Engineer: The binder covers a surface of the target, a BMC domain-containing protein, where a helix with both hydrophobic and charged side chains lies among neighbouring loops, strands and another helix.

The target sequence is: MERYQAIGAVETFGLVYALEAADAMVKASDVDVIAYVNTASGYIAVIVQGETAACKTAVEAGVKAVETMGTEVYSSVVIPGPHEDLKKIIDKYSLEMMFPEETVE

The starting minibinder is: SRRRFAESLRALRRFAARIGGPAGDEFRRTLRRILSAASPDNEREVQQGILRLWFIIRREVSDPDERRRVYQAAAALEQALFESPELGAEALQ

The two are predicted to dock like this:
Amino acid sequence: MERYQAIGAVETFGLVYALEAADAMVKASDVDVIAYVNTASGYIAVIVQGETAACKTAVEAGVKAVETMGTEVYSSVVIPGPHEDLKKIIDKYSLEMMFPEETVE
Amino acid sequence: SRRRFAESLRALRRFAARIGGPAGDEFRRTLRRILSAASPDNEREVQQGILRLWFIIRREVSDPDERRRVYQAAAALEQALFESPELGAEALQ
């Protein structure tokens, strides 16, 4: 399939907030979570992939979900045309997530 | 902070007692593992424990508002441990 051209990211302090952002992001639009990246001690970025508009909708939903929980995201971004080497960077710094059965829905 | 840690831990222990049974037992064991694992050099194991708590909460609680309150307690515990890992071992004494 051809590729999603865009990446969306929401960065939080703490994995719980990242997981909640991811859940909201995938429910809000047609994106896939492709990684949880440990960017610093305790900071986690949820990375989704999809078309640019879908990533924008997803990031908005993720940010709102975190704010509803009483905190704020550390950062968020949509990258419409990510460089091809971004996958290597994501793979190098991503957390190995051992979900019991399925990934975050 | 030490106060935020204590409040969050208390809330999570009350949650475990409230759900009870094997799920409550699993939740308590996971909390103990997180507290025991907390150190500057062991962030990945703490994060795996947090992932497990998140999964249990998601599985055992259907009311979205209740689920979010328990998530907030789990997040506060996690944040406190990344800021002050020694609080984990102190809580087990």

How does the binder sit there?

Analyst: Every structure and outcome here comes from prediction, with no binding measured. The binder's third helix lies against target L19, E20 and D23 and the stretch from L95 to P100. Its fourth helix covers target F13 through Y17 and reaches M69. Each step is compared with the reference, meaning the best design so far.

Engineer: The first change is R44L. Binder R44, in the third helix, only grazes target S94, L95 and E96. What does it do to affinity?

Analyst: Lowers it, by prediction, so the start remains the reference. The variant has no reliable placement on the target. Such light contacts don't explain the loss, though leucine may be a poor substitute for a charged residue at the interface edge.

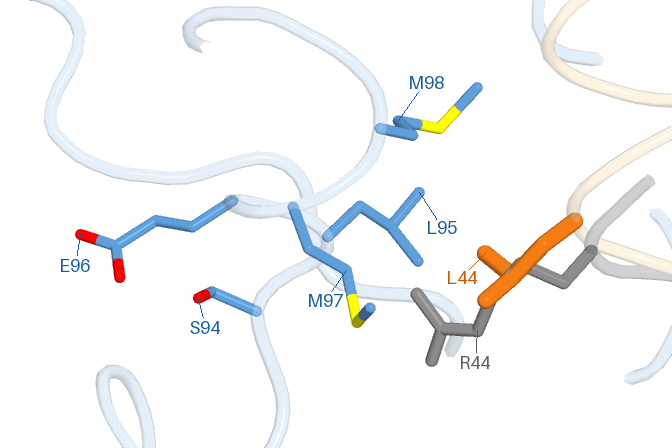
R44L near target S94 to M98, with the old side chain gray, the new one orange and target residues blue. In every panel, a dashed line is a polar contact in that particular model; only those that persist from model to model count as bonds in the text.

Engineer: Binder E78, in the fourth helix, rests against target G14 and L15 and hydrogen-bonds to the backbone of L15 and V16. Is the E78V variant a poorer binder than the reference?

Analyst: Yes, it is predicted to be far poorer, with no dependable bound arrangement. Target L15 and V16 begin a helix, where backbone NH groups typically lack partners. Glutamate probably caps that end, which valine cannot do.

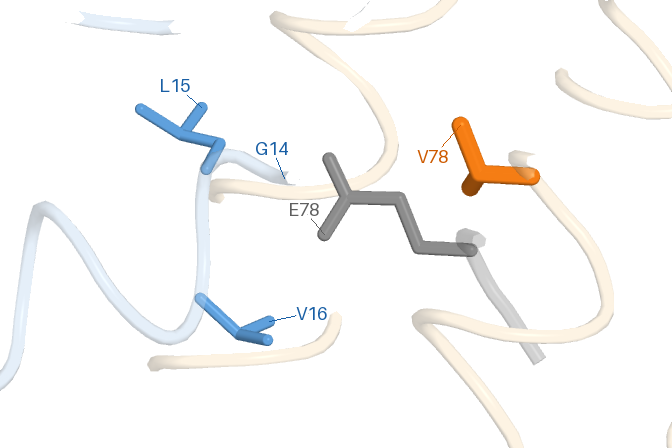
E78V with target G14, L15 and V16.

Engineer: E78N+F82N changes the same glutamate along with binder F82, which lies against target F13 and G42. Is the pair likely to hurt the interaction?

Analyst: Yes, the modelled interaction suffers badly, and no clear complex emerges. Asparagine can hydrogen-bond, but at 78 it is uncharged and perhaps too short, while at 82 it gives up hydrophobic surface. This step cannot divide the blame.

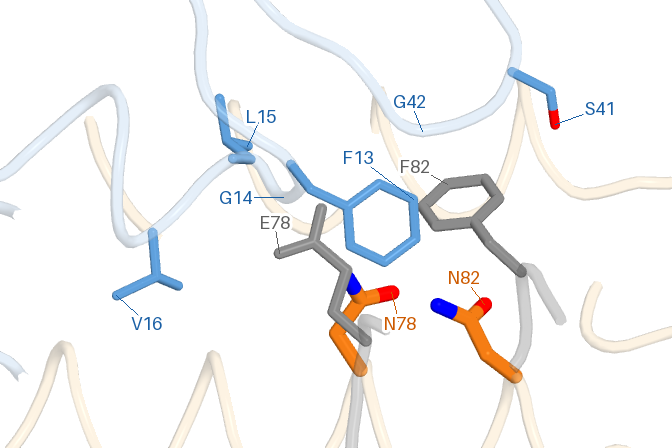
E78N+F82N with target F13 to V16, S41 and G42.

Engineer: If F82I were made alone, replacing the ring that meets target F13 and G42, would binding suffer?

Analyst: No, predicted binding improves, and F82I joins the reference. I82 touches the same target residues, so the contacts alone don't explain the gain. A smaller, branched hydrophobic side chain may fit more comfortably between those loops.

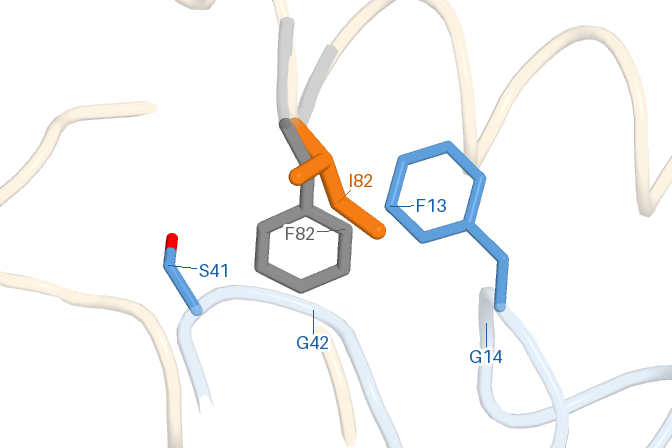
F82I with target F13, G14, S41 and G42.

Engineer: Binder A75, in the fourth helix, sits against target V16 and Y17. True or false: A75L makes a weaker binder.

Analyst: True, much weaker in the prediction, so alanine stays. The variant cannot be placed with confidence. The helix probably approaches the target so closely here that a methyl group fits and leucine does not.

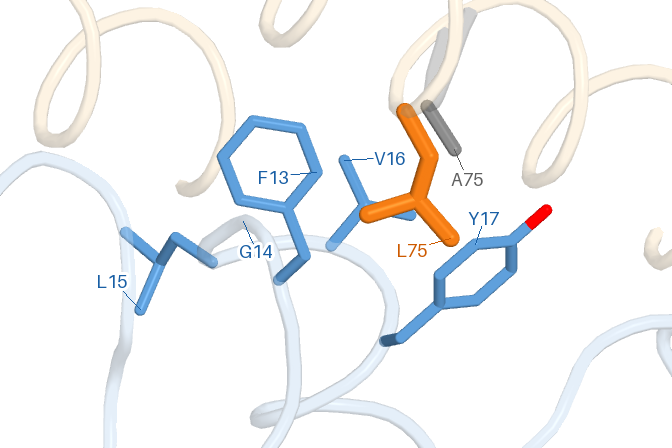
A75L, laid onto the earlier design's pose, with target F13 to Y17.

Engineer: E78L puts leucine in place of the glutamate bonded to the backbone of target L15 and V16. What is your best estimate: does it strengthen, weaken or preserve binding?

Analyst: Weakens it greatly, by this estimate, leaving no trustworthy pose. Leucine is longer than valine and better suited to a helix, yet it also fails, which points to the missing polar group.

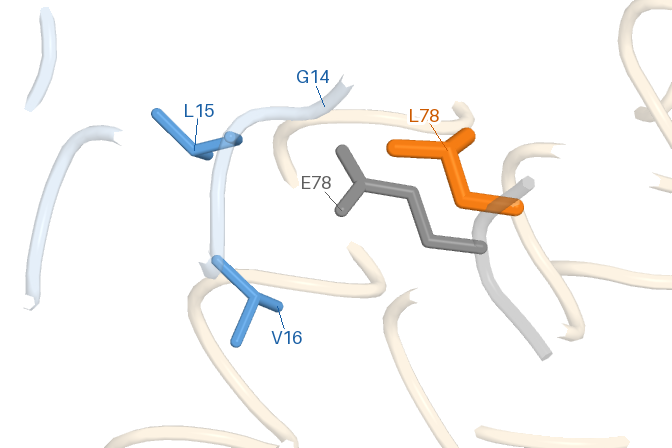
E78L beside target G14, L15 and V16.

Engineer: And what does E78M, at that same backbone contact, do to affinity?

Analyst: Computed affinity falls sharply, again without a settled complex, and E78 stays. Methionine has roughly the reach and flexibility of glutamate, so filling the space appears insufficient. Every replacement tried here lacks the carboxylate, the likely key to this site.

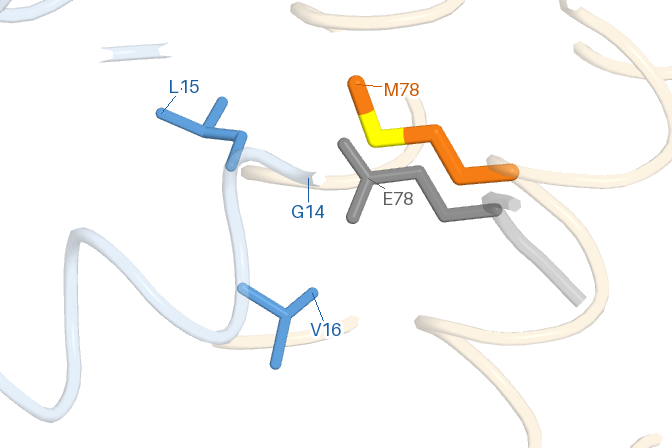
E78M beside target G14, L15 and V16.

Engineer: In the reference, binder E43 in the third helix hydrogen-bonds to target N38, and A75 still meets target V16 and Y17. Is E43K+A75E a poorer binder?

Analyst: Yes, far poorer as modelled, and its position on the target is uncertain. Glutamate at 75 would push bulk and charge into an apparently tight hydrophobic spot, consistent with A75L. But reversing the charge at 43 may also cost something, and neither change is isolated.

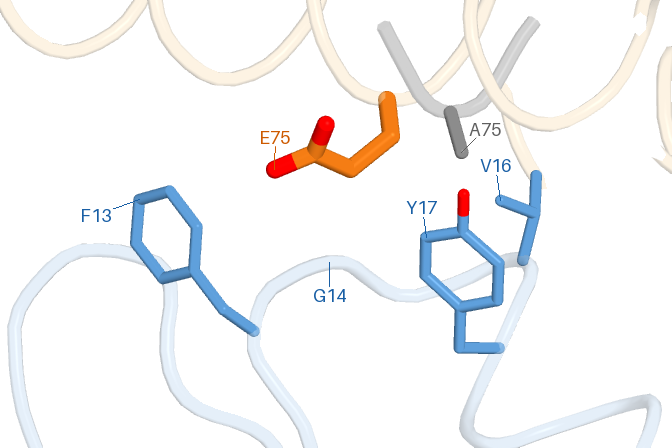
A75E with target F13, G14, V16 and Y17.

Engineer: Binder F15, in the first helix, makes no lasting contact with the target. Is F15W likely to hurt the interaction?

Analyst: Yes, it is expected to hurt, so it is dropped. W15 makes no lasting contact either, and the interface offers no explanation. The larger ring might disturb the packing of the binder's own helices.

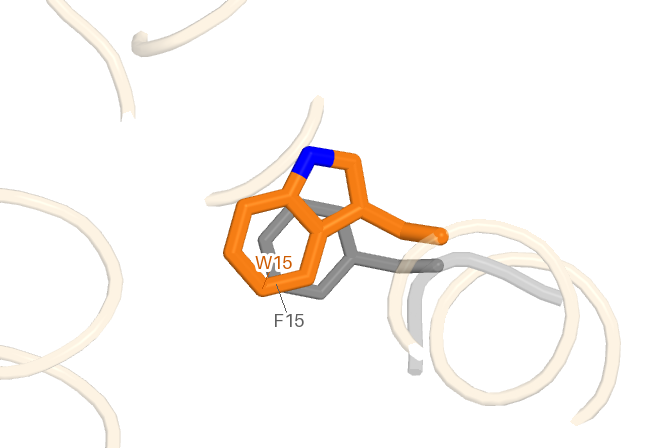
F15W, with no target residue close enough to be drawn.

Engineer: Binder W54, in the third helix, lies on target L19 and hydrogen-bonds to E20. If W54R were made, would binding suffer?

Analyst: Yes, predicted binding suffers severely, and no convincing pose remains. Arginine might seem suited to the acidic target E20 and D23, but tryptophan supplies a broad hydrophobic face together with a hydrogen-bond donor. Charge probably cannot replace that cover over L19.

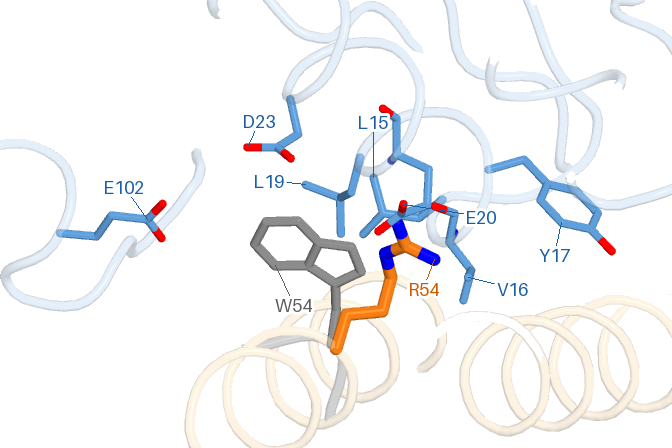
W54R, laid onto the earlier design's pose, with target residues including L19, E20 and D23.

Engineer: Binder Y71, in the fourth helix, hydrogen-bonds to target E20 and leans on E20 and M69, while A75 faces target V16 and Y17. True or false: Y71H+A75L weakens binding.

Analyst: True, the computed loss is large, and the bound arrangement is unresolved. A75L does comparable harm alone, so this says little about histidine except that it does not rescue the leucine.

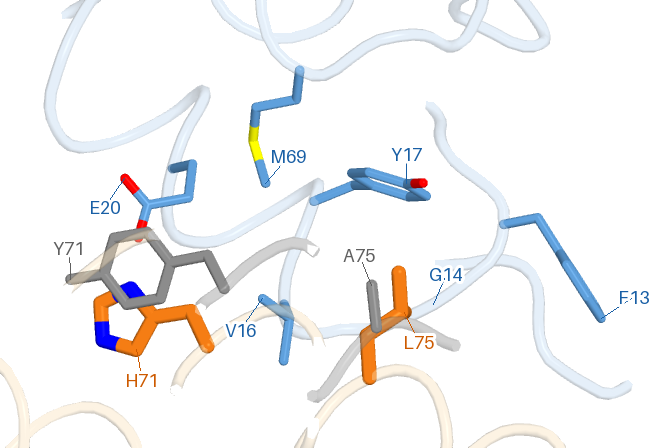
Y71H+A75L with target residues including V16, Y17, E20 and M69.

Engineer: Binder I50, in the third helix, contacts target L15. Would you estimate that I50A strengthens, weakens or preserves binding?

Analyst: Weakens it, by this estimate, so I50 is kept. A50 only brushes target V16, and the hydrogen bond from binder E43 to target N38 disappears too. Alanine is probably too short to reach L15, and that lost support may let the helix shift.

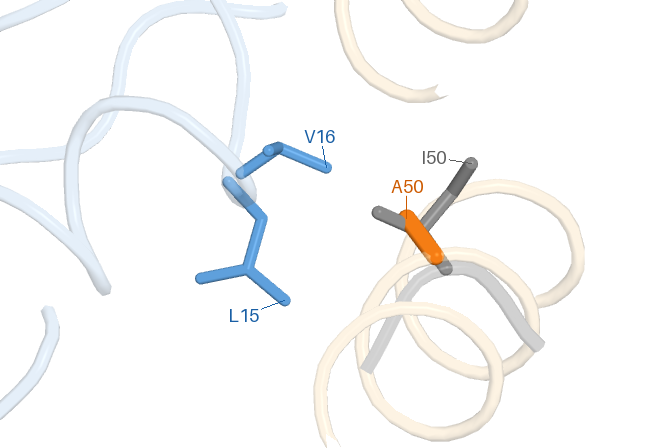
I50A with target L15 and V16.

Engineer: Y71L+A74L replaces the tyrosine at target E20 and M69, plus a fourth-helix alanine that scarcely reaches target V16. What does that do to affinity?

Analyst: Raises it greatly in the prediction, and both changes join F82I in the reference. L71 still lies against E20 and M69, without the hydrogen bond, and L74 now presses on V16. Elsewhere, binder Q47 gains contact with target L15, and binder R58 forms a salt bridge with target E20. Binder Q48 loses its hydrogen bond to the backbone of target E96, while binder L51 and F55 leave target M97 and P100, respectively.

L74 may fill a gap while the smaller residue at 71 lets the binder settle differently, but neither change can be credited alone.

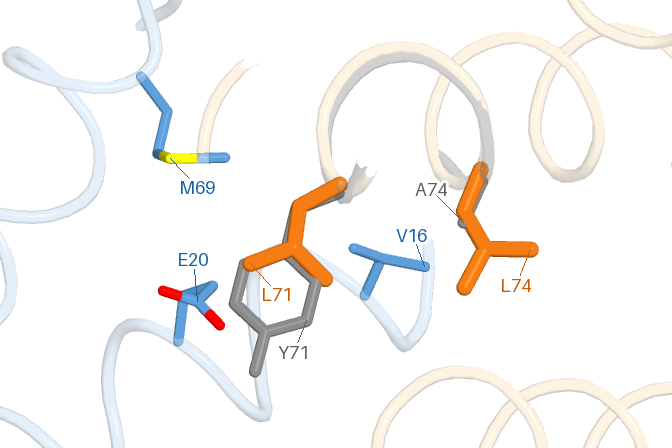
Y71L+A74L with target V16, E20 and M69.

Engineer: Binder L51, in the third helix, rests on target L19. Is the L51Y variant a poorer binder than the reference?

Analyst: No, it is predicted to be better and becomes the reference. Y51 has the same partner, L19. The ring may cover it more fully, but no new contact accounts for the gain.

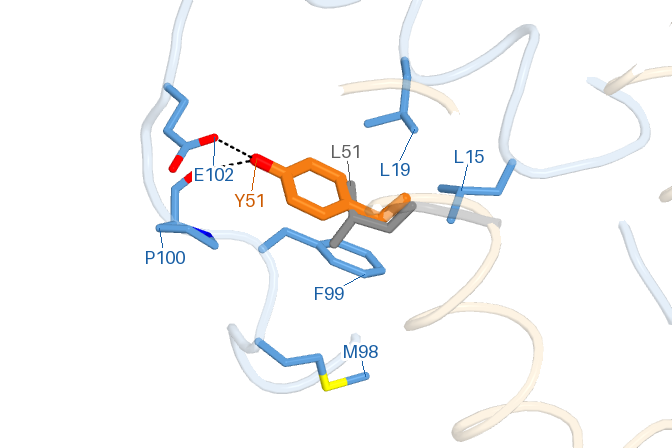
L51Y with target residues including L15, L19, M98 and F99.

Engineer: Q48E+Y51A removes that ring from target L19 and also changes binder Q48, which just skims target F99. Is this likely to hurt the interaction?

Analyst: No, the modelled interaction stays about the same, and the reference keeps Q48 and Y51. E48 has no persistent target contact, A51 lightly touches target L15, L19 and F99, and binder E43 gains a hydrogen bond to the backbone of target G42. That bond or the new charge might offset the lost packing. Either way, a ring at 51 does not appear essential.

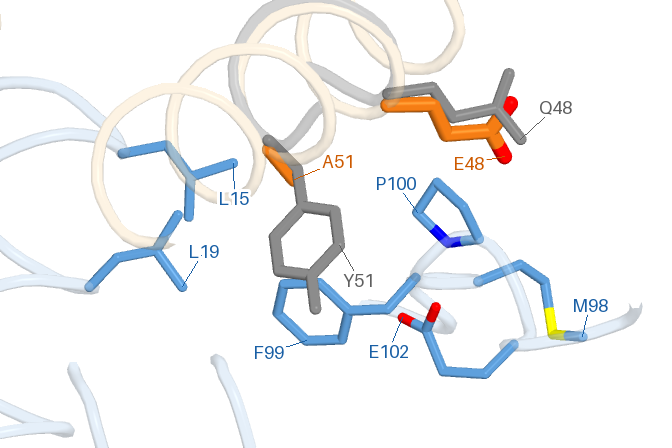
Q48E+Y51A with target residues including L15, L19 and F99.

Engineer: Binder Q47, also in the third helix, lies against target L15. By your best estimate, does Q47Y strengthen, weaken or preserve binding?

Analyst: Preserves it, by this estimate, so Q47 stays. Y47 keeps the L15 contact and also reaches target I44 and L95. The extra contacts bring no clear benefit, perhaps because accommodating the ring costs as much as it returns.

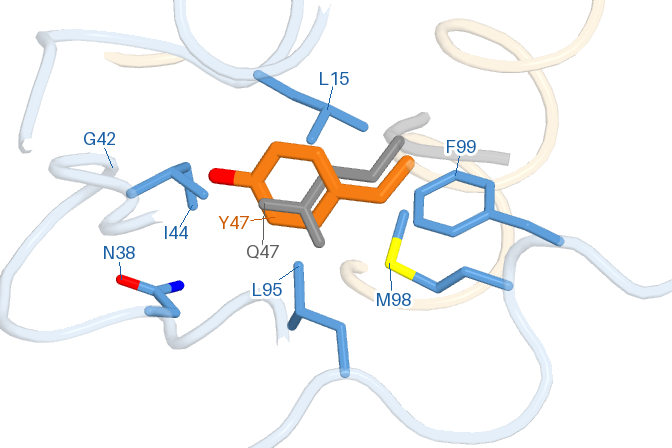
Q47Y with target residues including L15, I44 and L95.

Engineer: Which design ranks best overall?

Analyst: The one carrying L51Y+Y71L+A74L+F82I, which is predicted to bind far better than the start and has a confidently modelled interface.

Its sequence is: SRRRFAESLRALRRFAARIGGPAGDEFRRTLRRILSAASPDNEREVQQGIYRLWFIIRREVSDPDERRRVLQALAALEQALIESPELGAEALQ

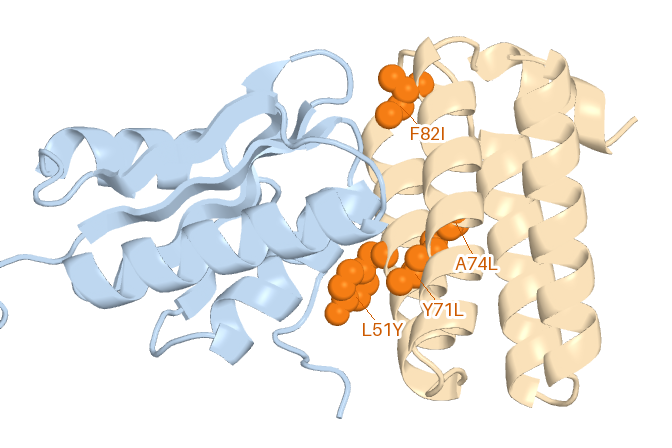
The whole final complex, with the target pale blue, the binder pale orange and the side chains that differ from the start as orange spheres.

Engineer: What does this target want from a binder?

Analyst: The predictions favor hydrophobic cover over target F13, L15, V16 and L19, anchored by well-placed polar groups. On the binder's fourth helix, that means glutamate at 78 for the backbone of target L15 and V16, a small alanine at 75 against V16 and Y17, and isoleucine over phenylalanine at 82 beside F13. Leucines at binder 71 and 74 are favored as a pair.

On the third helix, they favor tryptophan at 54 for target L19 and E20, and isoleucine at 50 for target L15. Binder R58 pairs with target E20 and D23, though no step tests it. Tyrosine outranks leucine at 51, but alanine there is tolerated alongside Q48E, and position 47 accepts glutamine or tyrosine.

They argue against removing the carboxylate at binder 78, enlarging 75, putting arginine at 54 or trimming 50 to alanine. Binder R44 and F15 are also better kept than changed to leucine and tryptophan, respectively: even residues with little or no target contact can affect predicted binding.